# Substitutions in a minibinder against a Rieske protein

The target is a Rieske [2Fe-2S] domain-containing protein from Cyanophyceae.

Target sequence: MTFPFSATRRRLLFFAASFASTFGTAIAAFGQQSNNSIKQAKPRTDGFEPVVGPASILDEHGKVLTDKVLIVRNSANKKLVAVSPLCAHRNCVVDWKQEKQRFVCPCHGSEFATDGKVVKGPAERGLKPFEAKIENNRFLVKPL

Starting binder sequence: SMNKTNLAKIIQFEKILKELIRYTSDEDKKASFKHILRENKETKRTLKKIMAGNGSSKKAQRKSYLIAILFADLIGLAINVFNA

Predicted structure:
Amino acid sequence: MTFPFSATRRRLLFFAASFASTFGTAIAAFGQQSNNSIKQAKPRTDGFEPVVGPASILDEHGKVLTDKVLIVRNSANKKLVAVSPLCAHRNCVVDWKQEKQRFVCPCHGSEFATDGKVVKGPAERGLKPFEAKIENNRFLVKPL
Amino acid sequence: SMNKTNLAKIIQFEKILKELIRYTSDEDKKASFKHILRENKETKRTLKKIMAGNGSSKKAQRKSYLIAILFADLIGLAINVFNA
């Protein structure tokens, strides 16, 4: 029966719109305060783009998961690892397994190295890798 | 307070995710919503810990703000999964 799914879709979209209108002002104010020393943001020429979220959240939660990128820290060398979070097989959201140092797709068991390359199928293409760095307490990412 | 409002929103989103999981017929989308639900529960636990400690300190308030940003990203991810 599709009726409950349509209502749930409407609730998700309404929730997101309502959240953005009330919460977006507060995020913009805090983001502006953090970026005011830069003033009007200048276009970058190095290909890096900012990711929403102060960099300190990574140390508090161990990962930053957005609709575009999954950022983790390699515990052995403390370097940032950044990949697209969607498995190329069926667009499932991948998970980071610290003990394996791999991204694991929960849907069909695909595994990916830290550079995004497939190490275990059924995925035939890797996760899109990003170079990642921290500037002014913000993540910056660039497609590799 | 900001933390109480954000916690209520995180709980509301948890309910929406459970509905998405229940009614989505695509098994891969269902698994993705389950993953997002796990992330949202972790975010909830972290915010509750901040609120249970010294939630009024400047350090705790900054952590709460960072949690709210992470929560906003999970909403965007859910929309992206839904539309894929």
């Amino acid at each position: 029966m599709t009726f409950p799914f349509s209502a749930t879709r409407r609730r998700l979209l309404f929730f997101a719109a309502s959240f953005a209108s009330t919460f977006g002002t507060a995020i913009a104010a805090f983001g502006q305060q953090s970026n005011n020393s830069i003033k009007q943001a200048k276009p970058r020429t190095d290909g890096f783009e900012p990711v929403v979220g102060p960099a300190s959240i990574l140390d508090e939660h161990g990962k930053v998961l957005t609709d575009k990128v999954l950022i983790v820290r390699n515990s052995a060398n403390k370097k940032l690892v950044a990949v697209s979070p969607l498995c190329a097989h069926r667009n499932c959201v991948v998970d980071w397994k610290q003990e394996k140092q791999r991204f694991v797709c929960p849907c069909h068991g695909s595994e990916f190295a830290t550079d995004g390359k497939v190490v275990k199928g059924p995925a035939e293409r890797g996760l899109k890798p990003f170079e990642a760095k921290i500037e002014n307490n913000r993540f910056l990412v660039k497609p590799l | 307070s900001m933390n109480k409002t954000n916690l209520a929103k995180i709980i509301q989103f948890e309910k929406i995710l459970k509905e998405l999981i229940r009614y989505t017929s695509d098994e891969d989308k269902k698994a993705s919503f389950k993953h997002i639900l796990r992330e949202n529960k972790e975010t909830k636990r972290t915010l509750k810990k901040i609120m249970a400690g010294n939630g009024s300190s400047k350090k705790a308030q900054r952590k709460s703000y960072l949690i709210a940003i992470l929560f906003a990203d999970l909403i965007g991810l859910a929309i992206n999964v839904f539309n894929a």

All structures and binding outcomes here are computed predictions, not measurements.

## Round 1

Q: What does E19G+Y65M+I75M do to the binder? On the target, its Glu19 hydrogen-bonds to Thr8 and pairs with Arg11, its Tyr65 touches Ile27 and Phe30, and its Ile75 meets Phe15, Ala16 and Phe19.

A: The combination is predicted to be harmless, without improving on the parent sequence (the best design so far), which is kept. Met75 preserves its position's contacts, Met65 retains only target Phe30, and Gly19 loses both polar links. Methionine seems a workable hydrophobic replacement at 75.

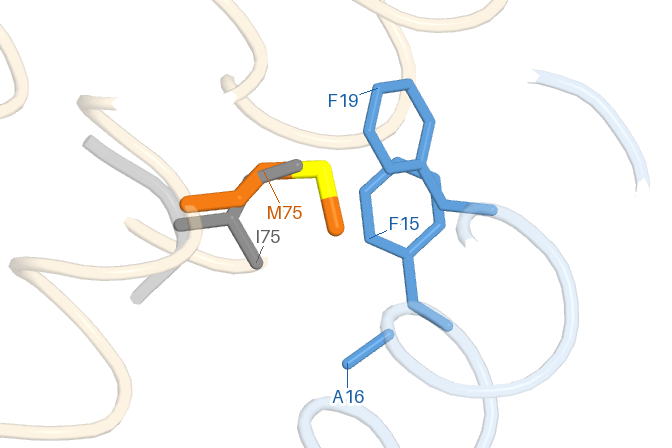
I75M beside target Phe15, Ala16 and Phe19, with the old side chain gray, the new one orange and target residues blue. Dashes in these pictures mark polar contacts in a single prediction; the discussion ignores those that don't recur across predictions.

## Round 2

Q: Binder Phe82 rests against target Phe5 and Arg9. How does F82R fare?

A: The modelled interaction is about as strong, and the parent sequence stays. The binder sits differently and Arg82 finds no lasting partner, suggesting that the ring is dispensable.

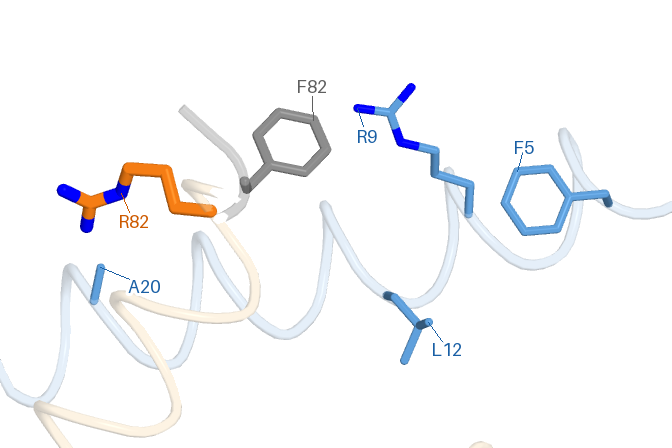
F82R with target Phe5, Arg9, Leu12 and Ala20.

## Round 3

Q: Asn80, in the binder's third helix, only grazes target Asp67. What follows from N80R?

A: The modelled interaction gets much stronger, and N80R enters the parent sequence. Arg80 hydrogen-bonds to the backbone of target Asp67 and lies against that residue and Leu86. Its length probably lets it reach this loop, where a positive charge suits the nearby acid.

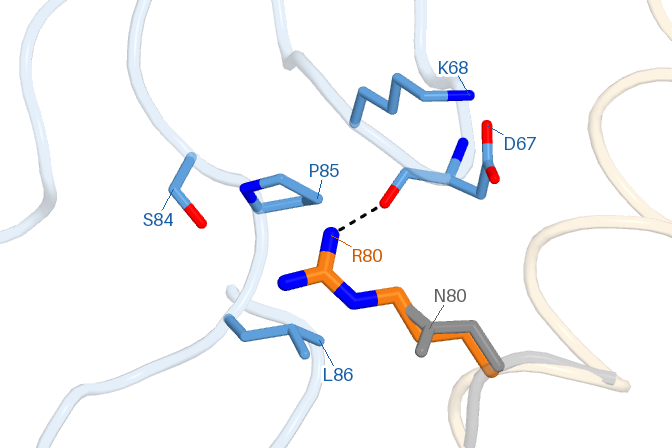
N80R with target Asp67, Lys68 and Leu86.

## Round 4

Q: What about Y65M alone, where the binder's tyrosine touches target Ile27 and Phe30?

A: It is predicted to be harmless, but is not carried forward. Met65 makes no consistent contact, so the tyrosine's packing probably contributes little.

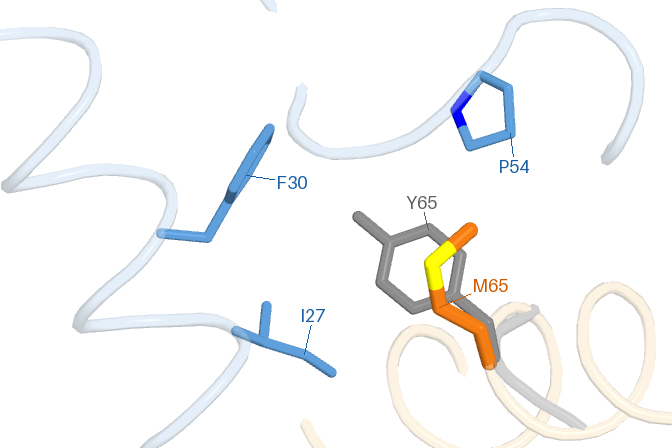
Y65M with target Ile27, Phe30 and Pro54.

## Round 5

Q: Lys9, in the binder's first helix, lies along target Phe15 and Phe19. What does K9L do?

A: Predicted binding hardly moves, so the lysine stays. Leu9 touches the same rings, suggesting that lysine's hydrocarbon stem already supplies enough nonpolar surface.

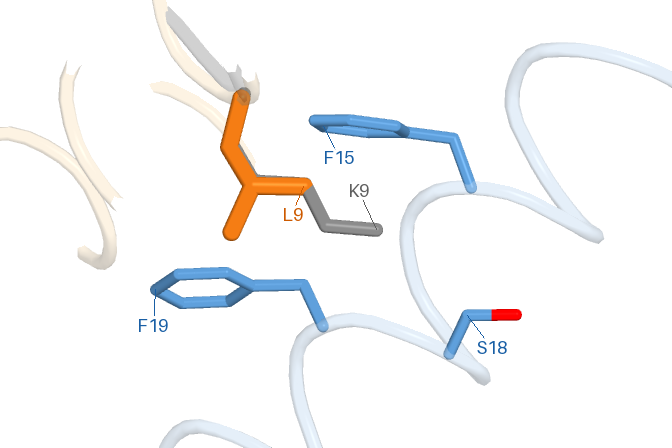
K9L with target Phe15, Ser18 and Phe19.

## Round 6

Q: How does R62E+L77A fare? Binder Arg62 brushes target Pro54, Ser56 and Asn137, while binder Leu77 nestles against target Leu65, Asp67 and Val93.

A: The modelled interaction gets much weaker, and the pair is dropped. Neither new residue holds a contact, and binder Glu19 loses its hydrogen bond to target Thr8. Alanine probably leaves a gap against the target's loops, though the charge reversal at 62 may also matter.

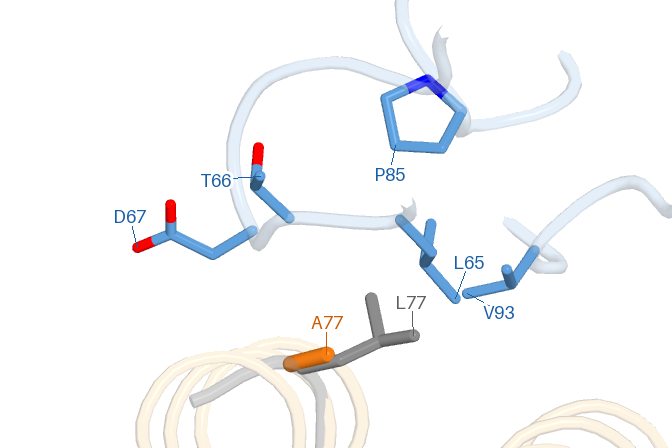
L77A with target Leu65, Asp67 and Val93.

## Round 7

Q: Binder Leu66 touches target Pro54 and Ile57, binder Phe71 meets target Phe15 and Phe19, and binder Phe82 meets target Phe5 and Arg9. What comes of L66K+F71V+F82D?

A: This set is predicted to be harmful and is not kept. Asp82 forms a salt bridge with target Arg9, but the substituted positions lose target Ile57, Phe15 and Phe5, respectively. The combined loss of hydrophobic packing may outweigh the new charge pair.

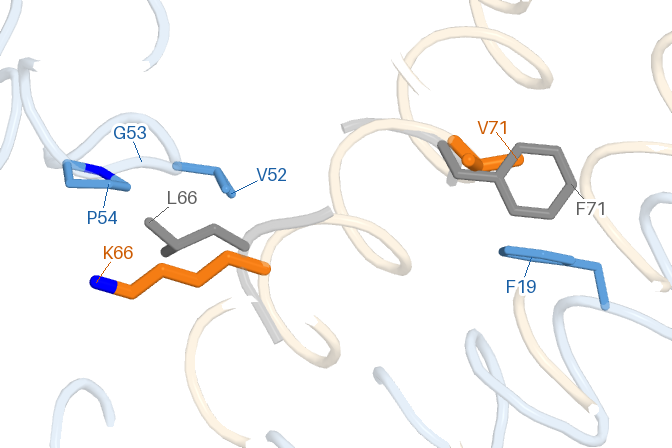
L66K and F71V with target Phe19, Val52 and Pro54, the old binder overlaid on the new pose.

## Round 8

Q: What happens with Y23F+R62Q+R80W? Binder Tyr23 touches target Pro4 and Phe5, binder Arg62 skims the surface around target Pro54, and binder Arg80 engages target Asp67 and Leu86.

A: The set is predicted to be very harmful, and the parent sequence stands. No reliable bound arrangement emerges, so contacts cannot explain the result. Losing Arg80's hydrogen bond is a plausible cause given round 3, but is not tested separately.

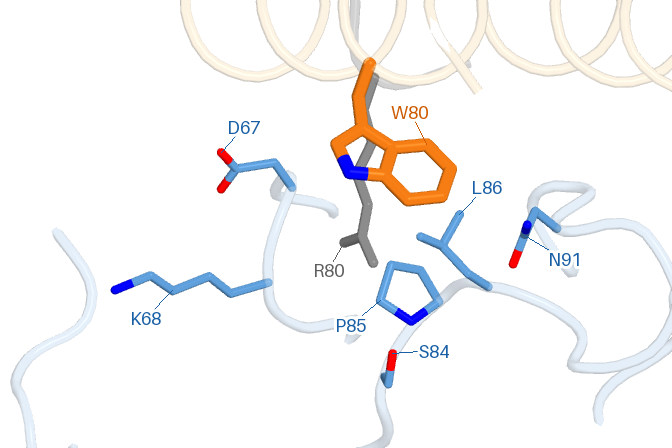
R80W with target Asp67, Leu86 and Asn91.

## Round 9

Q: Gly76, in the binder's third helix, scarcely reaches target Asp67. What is the effect of G76R?

A: It is predicted to be helpful and joins the parent sequence. Arg76 settles against target Asp67, one helical turn from binder Arg80. Added surface and positive charge beside the acid probably both contribute.

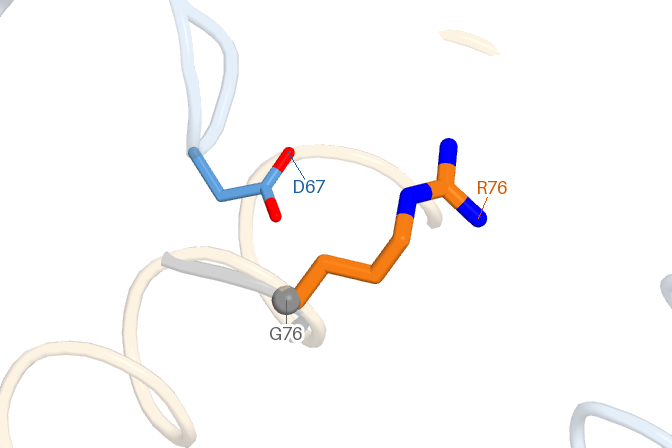
G76R with target Asp67.

## Round 10

Q: Binder Ile16 sits against target Leu12 and Phe15. How does I16D fare?

A: The modelled interaction gets far weaker, so isoleucine stays. Asp16 forms a salt bridge with target Arg11 but leaves both hydrophobic partners, and binder Lys9 and Phe71 also lose target Phe15. A carboxylate likely disrupts this nonpolar cluster.

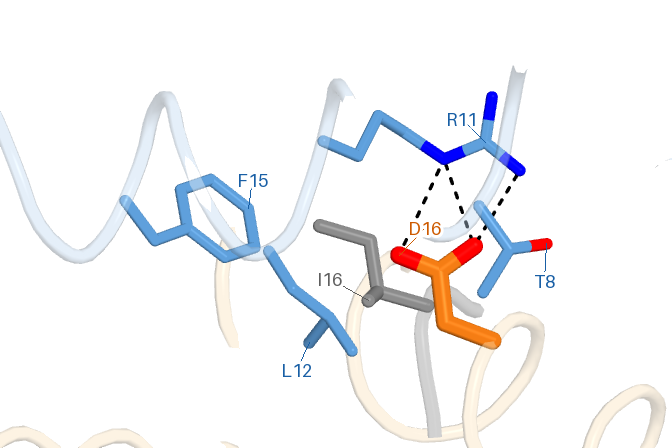
I16D with target Arg11, Leu12 and Phe15.

## Round 11

Q: What does T46K+F82V do? Thr46, in the binder's second helix, has no regular partner, while binder Phe82 now touches target Phe5, Arg9 and Leu12.

A: The modelled interaction gets stronger, and both substitutions are carried forward. Lys46 touches and hydrogen-bonds to target His61, while Val82 keeps the ring's partners. Lysine's reach is a likely explanation, though neither substitution is tried alone.

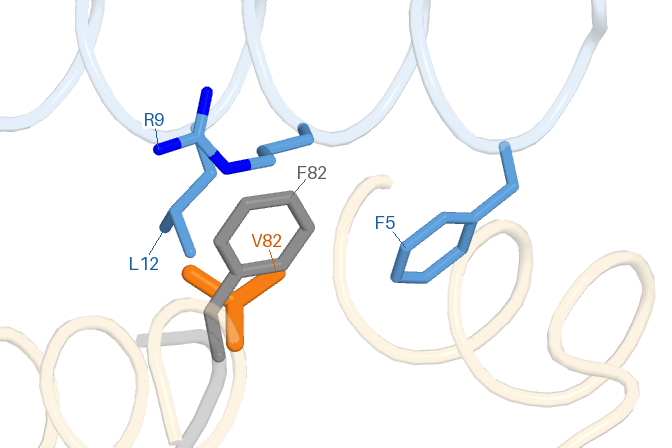
F82V with target Phe5, Arg9 and Leu12.

## Round 12

Q: Binder Asn6 lacks a stable contact, binder Ala68 touches target Phe23, and binder Asp73 touches target Thr66. What follows from N6L+A68L+D73N?

A: Together they are predicted to be helpful, and all enter the parent sequence. Leu6 reaches target Phe23, Leu68 spans target Phe19, Phe23 and Ile27, and Asn73 keeps target Thr66. Fuller coverage of the hydrophobic helix may help, as may removing a negative charge near target Asp67.

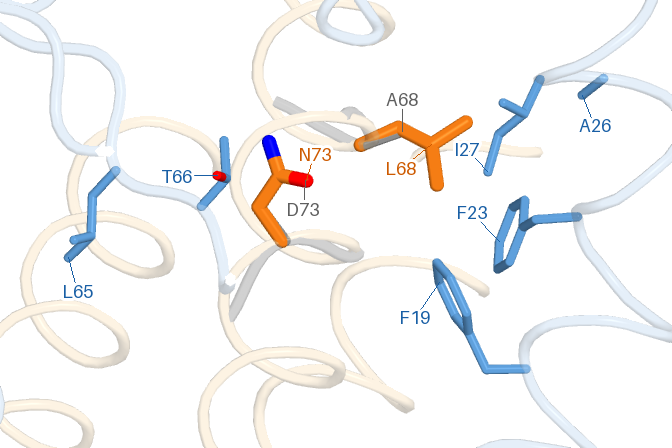
A68L and D73N with target Phe19, Phe23, Ile27 and Thr66.

## Round 13

Q: Binder Ile79 meets target Leu12 and Leu13. What does I79V change?

A: Predicted binding stays level, and Ile79 is retained. Valine reaches both leucines, so the missing methyl group appears unimportant.

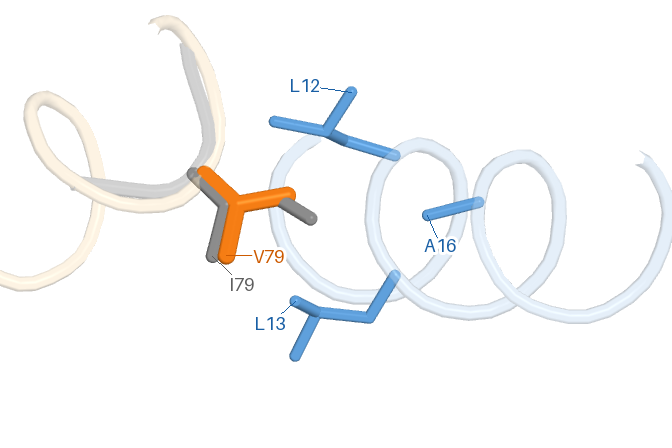
I79V with target Leu12, Leu13 and Ala16.

## Round 14

Q: How does Q12Y fare, where the binder's glutamine leans on target Phe15?

A: The modelled interaction is essentially unchanged, and the parent sequence stays. Tyrosine touches the same phenylalanine and gains no other partner, which may be why its ring adds nothing.

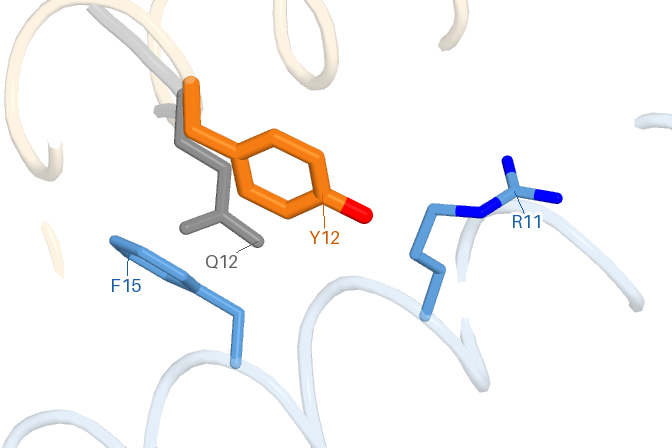
Q12Y with target Arg11 and Phe15.

## Round 15

Q: Binder Val82 contacts target Phe5, Arg9 and Leu12. What about V82A?

A: The substitution is predicted to be harmless but is not adopted. Ala82 keeps only target Arg9, while binder Phe33 picks up target Phe5. As in round 2, packing from position 82 seems optional.

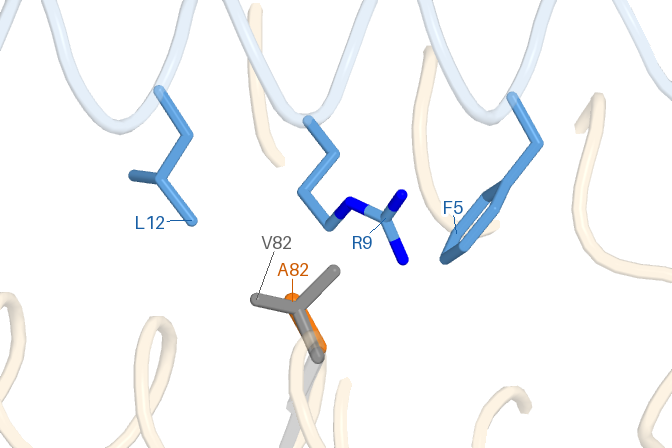
V82A with target Phe5, Arg9 and Leu12.

## Round 16

Q: What does L77I do where the binder's leucine meets target Leu65, Asp67 and Val93?

A: It makes little difference to predicted binding, and leucine stays. Ile77 keeps those partners and adds target Thr66. Alongside round 6, this suggests that hydrophobic bulk matters more here than branching.

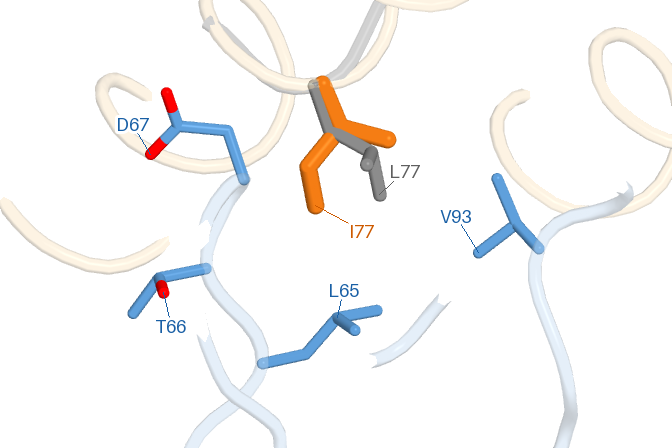
L77I with target Leu65, Thr66, Asp67 and Val93.

## Round 17

Q: Binder Asn73 touches target Thr66, and binder Leu74 grazes target Leu65. What comes of N73V+L74I?

A: The modelled interaction gets much weaker, and the pair is discarded. Val73 still meets target Thr66, Ile74 has no persistent contact, and binder Arg76 even gains a salt bridge to target Asp67. These contacts do not explain the drop. Adjacent beta-branched residues might destabilize the binder's helix.

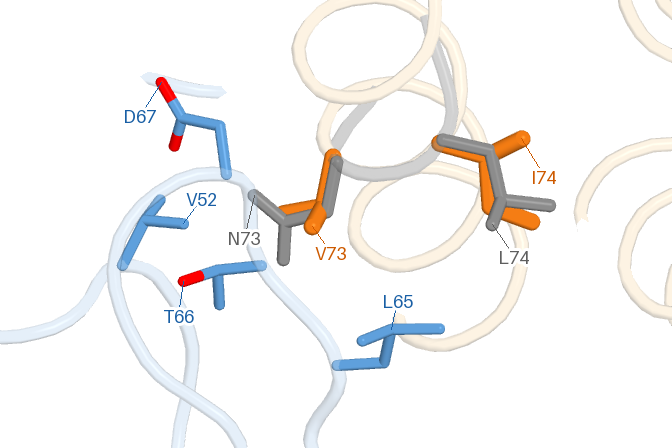
N73V and L74I with target Leu65, Thr66 and Asp67.

## What this target wants from a binder

The best design comes from round 12. It carries N6L+T46K+A68L+D73N+G76R+N80R+F82V, and its modelled interaction is far stronger than the starting binder's.

Final sequence: SMNKTLLAKIIQFEKILKELIRYTSDEDKKASFKHILRENKETKRKLKKIMAGNGSSKKAQRKSYLILILFANLIRLAIRVVNA

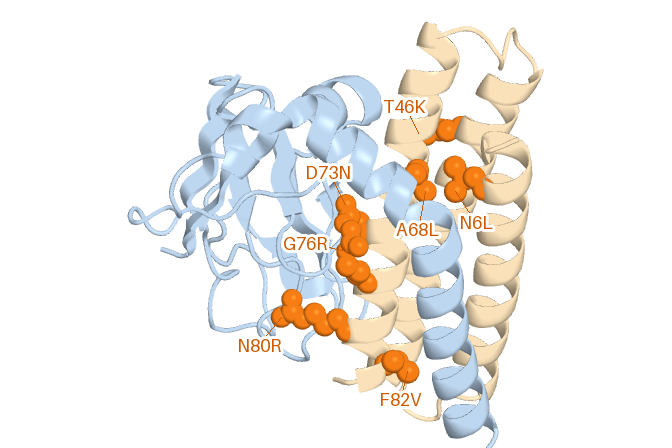
The final complex, with the target pale blue, the binder pale orange and side chains that differ from the start as orange spheres.

Along the target helix bearing Leu12, Phe15, Phe19 and Phe23, the predictions favor hydrophobic binder residues: Ile16 most clearly, with Phe71 and Ile75 alongside and, as part of a combined change, Leu6 and Leu68.

At the target's loops, they favor long, basic binder side chains: Arg80 above all and Arg76 beside target Asp67, and probably Lys46 at target His61. Binder position 77 appears to need a bulky aliphatic residue such as leucine or isoleucine.

Binder positions 9, 12, 65, 79 and 82 tolerate the single substitutions tried. The predictions disfavor aspartate at 16 and, on evidence from combined substitutions only, shrinking 77, replacing Arg80 with tryptophan, reducing hydrophobic contact at 66, 71 and 82 together, and placing beta-branched residues at both 73 and 74.